# Designing a minibinder for a tetracycline repressor-like domain

An arginine stands out on the target, the tetracycline repressor-like C-terminal domain-containing protein from Streptomyces, placing a positive charge beside a largely hydrophobic helical surface. The binder is a helical protein of 81 residues.

Target sequence: MLGLVESTIAEALERAKASGELTADKDPVELARLFTTFIQGLRVMGAAQAGRKFLESAITAVMRTLD

Starting binder: SEVEDLLYRFRLIAIRVYLQRRRVAEALGITEEELEEQIIDLLVAAAKLANGGDDDEAQERATEIFKPFSGAVEEVERRDQ

Modelled complex:
Amino acid sequence: MLGLVESTIAEALERAKASGELTADKDPVELARLFTTFIQGLRVMGAAQAGRKFLESAITAVMRTLD
Amino acid sequence: SEVEDLLYRFRLIAIRVYLQRRRVAEALGITEEELEEQIIDLLVAAAKLANGGDDDEAQERATEIFKPFSGAVEEVERRDQ
Repeated sequence: MLGLVESTIAEALERAKASGELTADKDPVELARLFTTFIQGLRVMGAAQAGRKFLESAITAVMRTLD
Repeated sequence: SEVEDLLYRFRLIAIRVYLQRRRVAEALGITEEELEEQIIDLLVAAAKLANGGDDDEAQERATEIFKPFSGAVEEVERRDQ
């Protein structure tokens, strides 16, 4: 499961880099690992009933790493 | 489980959509700001469903977002080939 998730994200990051949506200084493997880890965090915090404000703040911060 | 697989699909599609947000927003006919709001709604809905699975509103919202997202991202990625 996690290996497939990581490789799928890495492929999307490579496509984004090729299209210019992700700048050349970004490392697709490093970011794929970050996002794979983050997905597990969302699962855990959702099960722990973290509120919308908590989740929205974390989601926003992680997505900004792609800017 | 089937539920865990579905929730992973929601999370994964949200990330794929964000990575290609300009083109996906264009395909859906919405602004990038509207797209980002839907991404947040999808991930929050997935978190609520992970908590108990009996949230009809969250399930309806997640499904409402996921279907157009799935179609749009496939179209965008097809164009890259």

All structures and outcomes here are computed predictions, plausible but untested by experiment. Each variant makes replacements in the best binder so far, called the parent sequence.

## Gln20 to Lys

What does a positive charge do in the loop after the binder's first helix?

Result: It is predicted to improve binding. Glutamine only grazes target Glu21, whereas lysine lies against it and forms a salt bridge, the likely source of the gain. Lys20 joins the parent sequence.

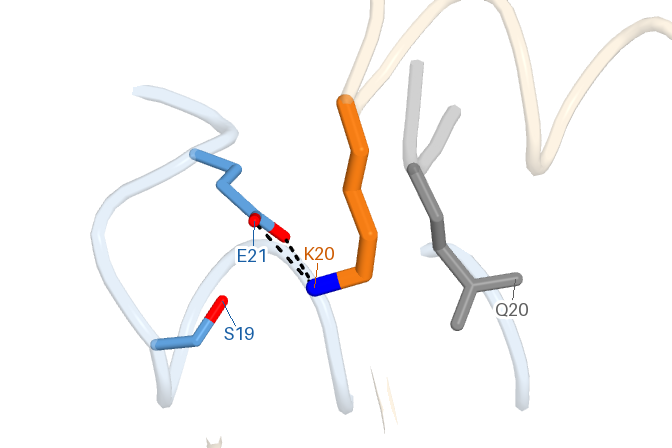
Gln20 to Lys, with the old side chain gray, the new one orange, and target Ser19 and Glu21 blue. These views use one predicted model apiece and draw its polar contacts as dashes; the text follows the consensus of the predictions, so the two can differ.

## Ala47 to Gly and Ala50 to Thr

Can one alanine in helix 3 shrink while another grows?

Result: The pair is predicted to impair binding. Gly47 loses contact with target Leu42, while Thr50 meets target Arg43 as alanine does. Both new residues also favor helices less, which may contribute.

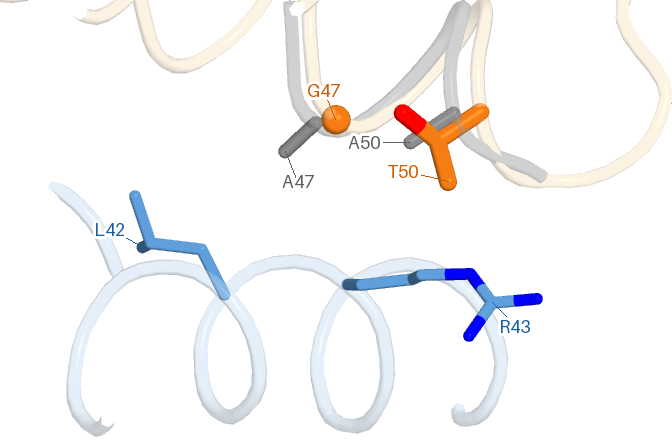
Ala47 to Gly and Ala50 to Thr, with target Leu42 and Arg43.

## Lys20 to Tyr and Val44 to Glu

How does an aromatic loop residue combine with an acid in helix 3?

Result: Binding is predicted to be severely impaired, and no reliable complex emerges. Possible causes are losing lysine's salt bridge to target Glu21 and putting a charge where valine meets target Leu55.

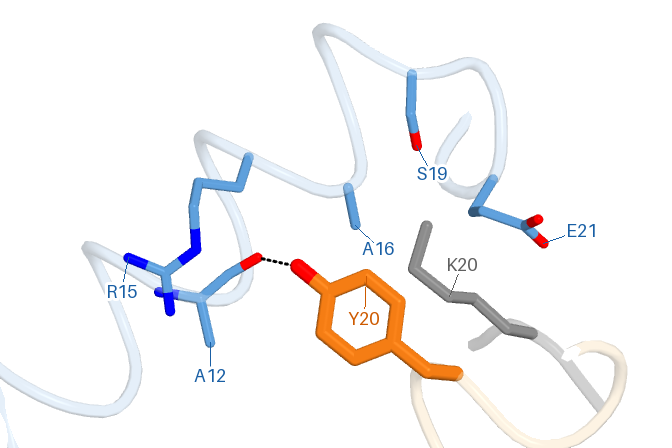
Lys20 to Tyr, with target Ala16, Ser19 and Glu21.

## Ala14 to Glu and Tyr18 to Pro

What follows from placing glutamate and proline in helix 1?

Result: This variant is predicted to impair binding greatly, leaving the binder's placement uncertain. Proline probably distorts the helix, and it removes a ring that contacts target Met63 and Leu66. Glu14 may also bring charge too near that methionine.

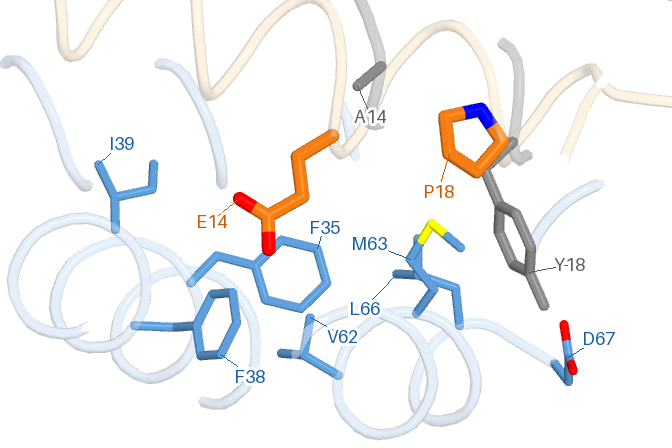
Ala14 to Glu and Tyr18 to Pro, with target Phe35, Met63, Leu66 and Asp67.

## Tyr8 to Met and Ala14 to Leu

Do two aliphatic side chains suit helix 1?

Result: Together they are predicted to impair binding. Met8 keeps target Val5 and reaches target Ile39, but gives up tyrosine's packing and hydrogen bond with target Thr8. Leu14 finds no lasting partner to compensate.

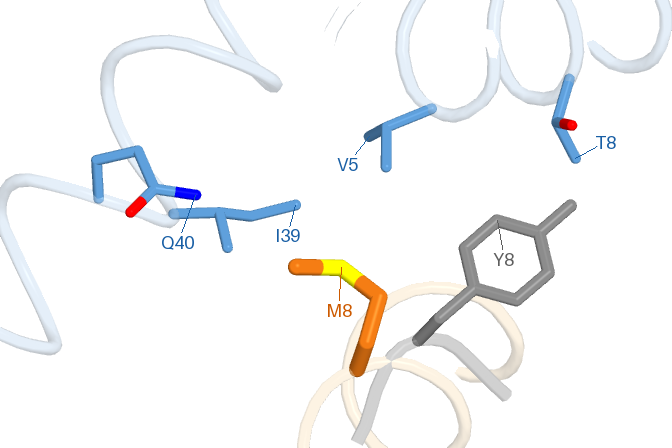
Tyr8 to Met, with target Val5, Thr8, Ile39 and Gln40.

## Lys20 to Ala and Ala50 to Leu

What if the loop side chain shortens while one in helix 3 lengthens?

Result: Impaired binding is predicted. Ala20 cannot form the salt bridge to target Glu21, a plausible cost, and Leu50 still contacts only target Arg43.

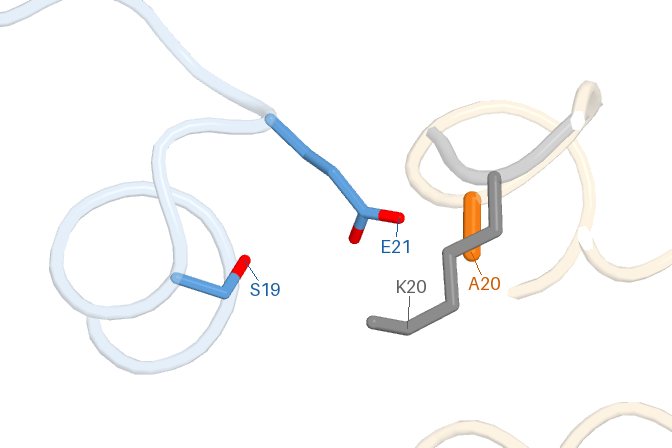
Lys20 to Ala, with target Ser19 and Glu21.

## Tyr18 to Phe and Arg23 to Glu

How does the binder fare with one less hydroxyl in helix 1 and a reversed charge in helix 2?

Result: These replacements are predicted to impair binding. Phe18 stays against target Met63 and Leu66 but loses the hydrogen bond to target Asp67. Glu23 turns a salt bridge with target Glu21 into likely repulsion.

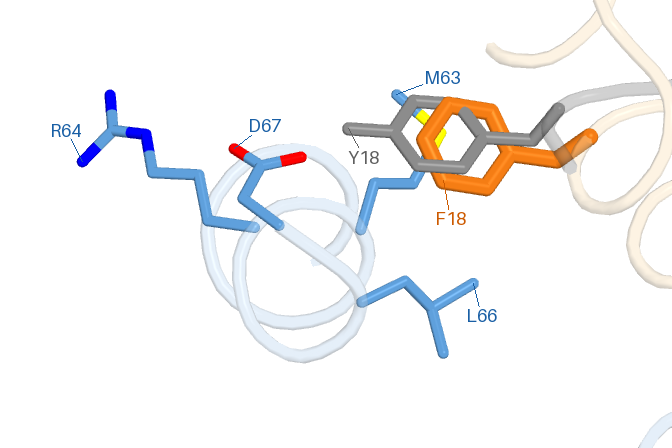
Tyr18 to Phe, with target Met63, Leu66 and Asp67.

## Tyr18 to Arg and Ala50 to Phe

What happens when helix 1 gains a charge and helix 3 a ring?

Result: The combination is predicted to improve binding. Arg18 preserves the packing against target Met63 and Leu66, hydrogen-bonds to that methionine's backbone and forms a salt bridge with target Asp67. Phe50 spans target Arg43 and Ala47. Either could supply the gain, and both enter the parent sequence.

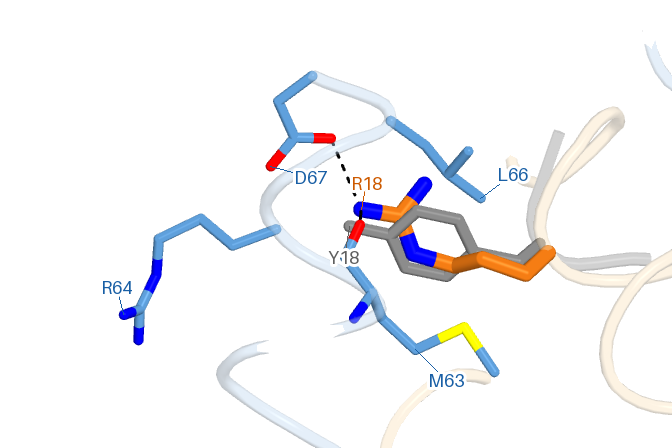
Tyr18 to Arg, with target Met63, Leu66 and Asp67.

## Lys20 to Tyr and Phe50 to Tyr

Does tyrosine suit both the loop and helix 3?

Result: Predicted binding is about unchanged, so the parent sequence stays. Tyr20 trades the salt bridge for packing across target Ala16 and Glu21, while Tyr50 loses target Ala47. This tolerance suggests that Glu44 is the main problem in the earlier Tyr20 variant.

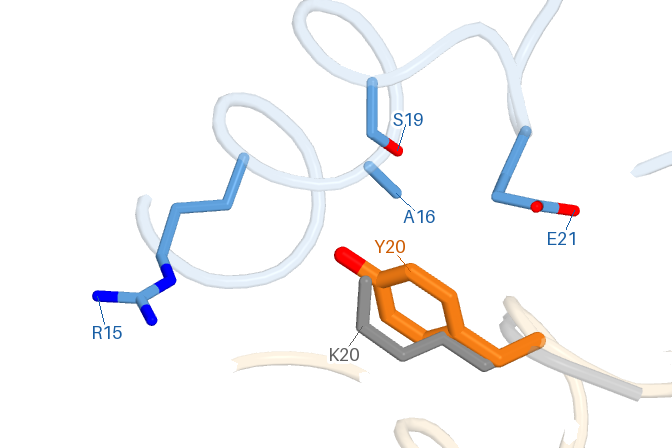
Lys20 to Tyr, with target Arg15, Ala16, Ser19 and Glu21.

## Tyr8 to Glu and Arg11 to Lys

What do glutamate and lysine do one turn apart in helix 1?

Result: They are predicted to impair binding. Glu8 loses target Val5 and only brushes target Ile39, nonpolar neighbors that probably suit an acid poorly. Lys11 still touches that isoleucine but lacks arginine's hydrogen bond to its backbone.

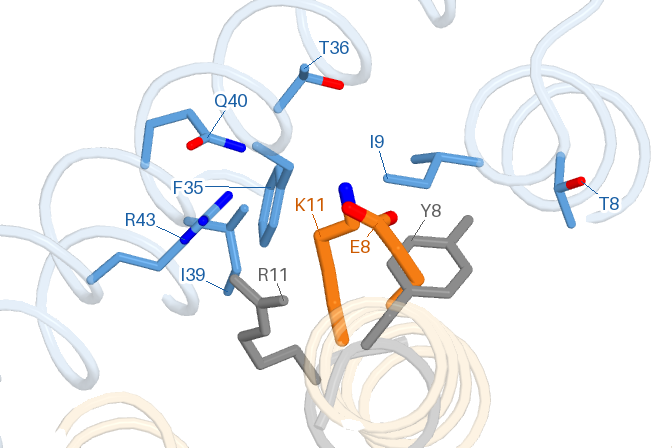
Tyr8 to Glu and Arg11 to Lys, with target Thr8, Ile9 and Ile39.

## Arg23 to Asn and Ala47 to Gln

How do amide side chains fare in helices 2 and 3?

Result: Sharply impaired binding is predicted. Asn23 gives up the salt bridge to target Glu21. Gln47 reaches target Leu42 and Arg43, but helix 1 loses several contacts, suggesting that the added bulk shifts the binder.

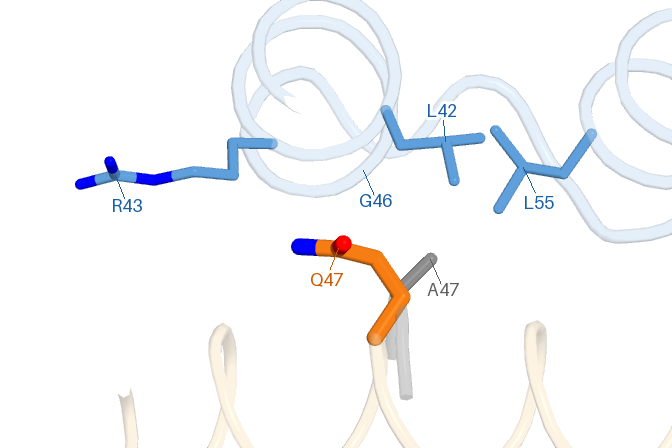
Ala47 to Gln, with target Leu42, Arg43, Gly46 and Leu55.

## Glu4 to Asp and Phe50 to Leu

What comes of smaller side chains in helices 1 and 3?

Result: The variant is predicted to impair binding. Asp4 appears too short to keep the salt bridge with target Arg43. Leu50 still meets that arginine but no longer reaches target Ala47.

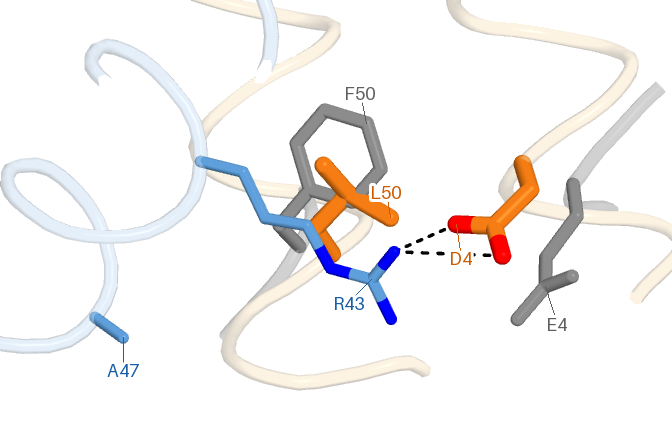
Glu4 to Asp and Phe50 to Leu, with target Arg43 and Ala47.

## Leu19 to Tyr

Does an aromatic ring suit the end of helix 1?

Result: This single replacement is predicted to impair binding severely, with no dependable bound arrangement. Leucine nestles among target Ala12, Leu13, Ala16 and Leu66, a hollow probably too tight and nonpolar for tyrosine.

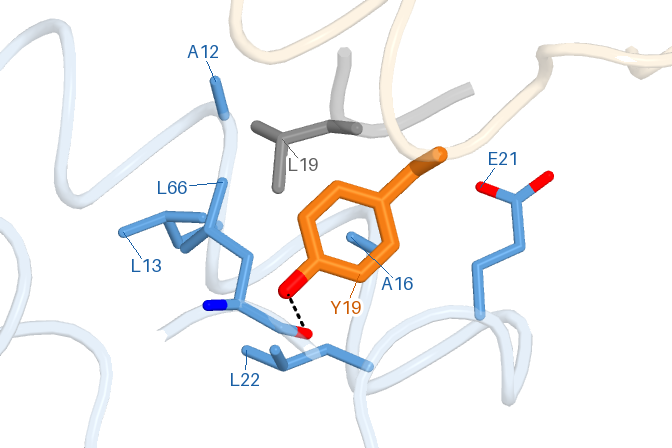
Leu19 to Tyr, with target Ala12, Leu13, Ala16 and Leu66.

## Arg23 to Glu and Phe50 to Leu

How does an acid in helix 2 pair with leucine in helix 3?

Result: Binding is predicted to be greatly impaired. Glu23 faces the like charge of target Glu21, and Leu50 loses target Ala47. Binder Glu4 also loses its salt bridge to target Arg43, hinting at a wider disturbance.

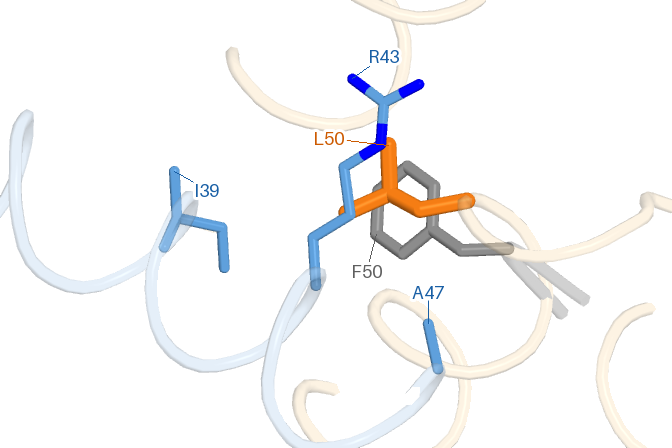
Phe50 to Leu, with target Ile39, Arg43 and Ala47.

## Asp41 to Ile

What if an acidic position in helix 3 becomes hydrophobic?

Result: The change is predicted to impair binding strongly. Aspartate forms a salt bridge with target Arg52, whereas isoleucine makes no stable contact, so this charge pair probably anchors the helix.

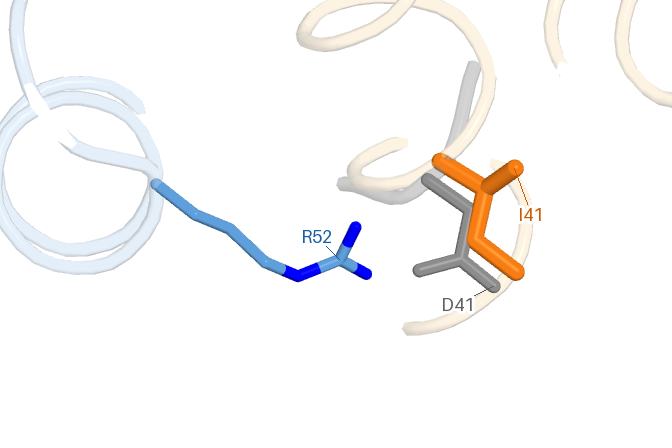
Asp41 to Ile, with target Arg52.

## Glu2 to Asp and Asn51 to Gly

What do a shorter acid in helix 1 and glycine in helix 3 bring?

Result: They are predicted to improve binding, and both are kept. Position 2 has no regular target partner before or after. Gly51 exchanges asparagine's packing against target Gln49 for a backbone hydrogen bond. Binder Ala47 gains contact with target Leu55, and binder Phe50 with target Gly46, suggesting that helix 3 settles closer.

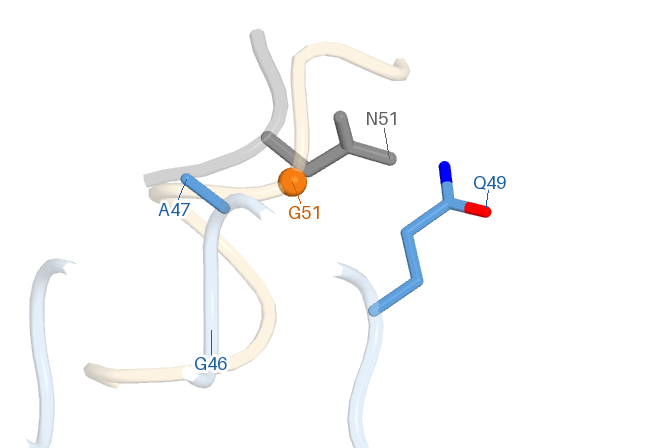
Asn51 to Gly, with target Gly46, Ala47 and Gln49.

## What does this target want from a binder?

The best design carries Asp2, Arg18, Lys20, Phe50 and Gly51, which together are predicted to improve binding greatly over the start.

Final binder: SDVEDLLYRFRLIAIRVRLKRRRVAEALGITEEELEEQIIDLLVAAAKLFGGGDDDEAQERATEIFKPFSGAVEEVERRDQ

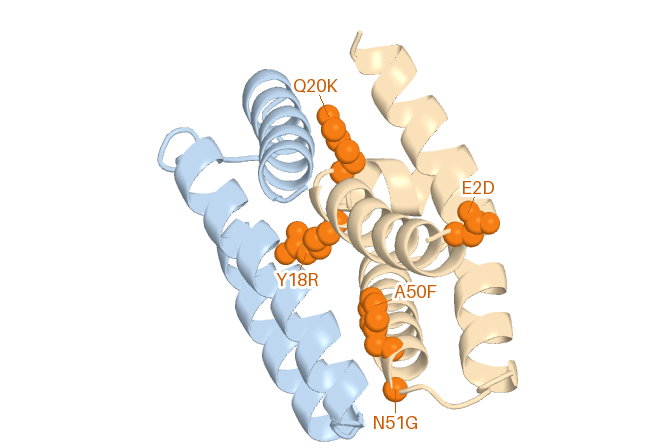
The final complex, with the target pale blue, the binder pale orange and side chains that differ from the start as orange spheres.

The predictions favor a hydrophobic center bordered by complementary charges. On binder helix 1, that means Tyr8 against target Val5 and Ile39, Arg11 reaching the target backbone, and a leucine-sized residue at 19. On helix 3, it means nonpolar Leu43 and Val44, alanine at 47, an aromatic ring at 50 and probably glycine at 51.

Around this center, the modelled salt bridges join binder Glu4 to target Arg43, binder Asp41 to target Arg52, and binder Arg18 and Arg21 to target Asp67. Near target Glu21, the predictions favor lysine at binder position 20, with tyrosine apparently tolerated, and arginine at 23, although neither salt bridge persists in the final complex.

The clearest replacements to avoid, each tested alone, are tyrosine at 19 and isoleucine at 41. Paired variants also argue against proline at 18, glutamate at 8, 23 or 44, and glycine or glutamine at 47.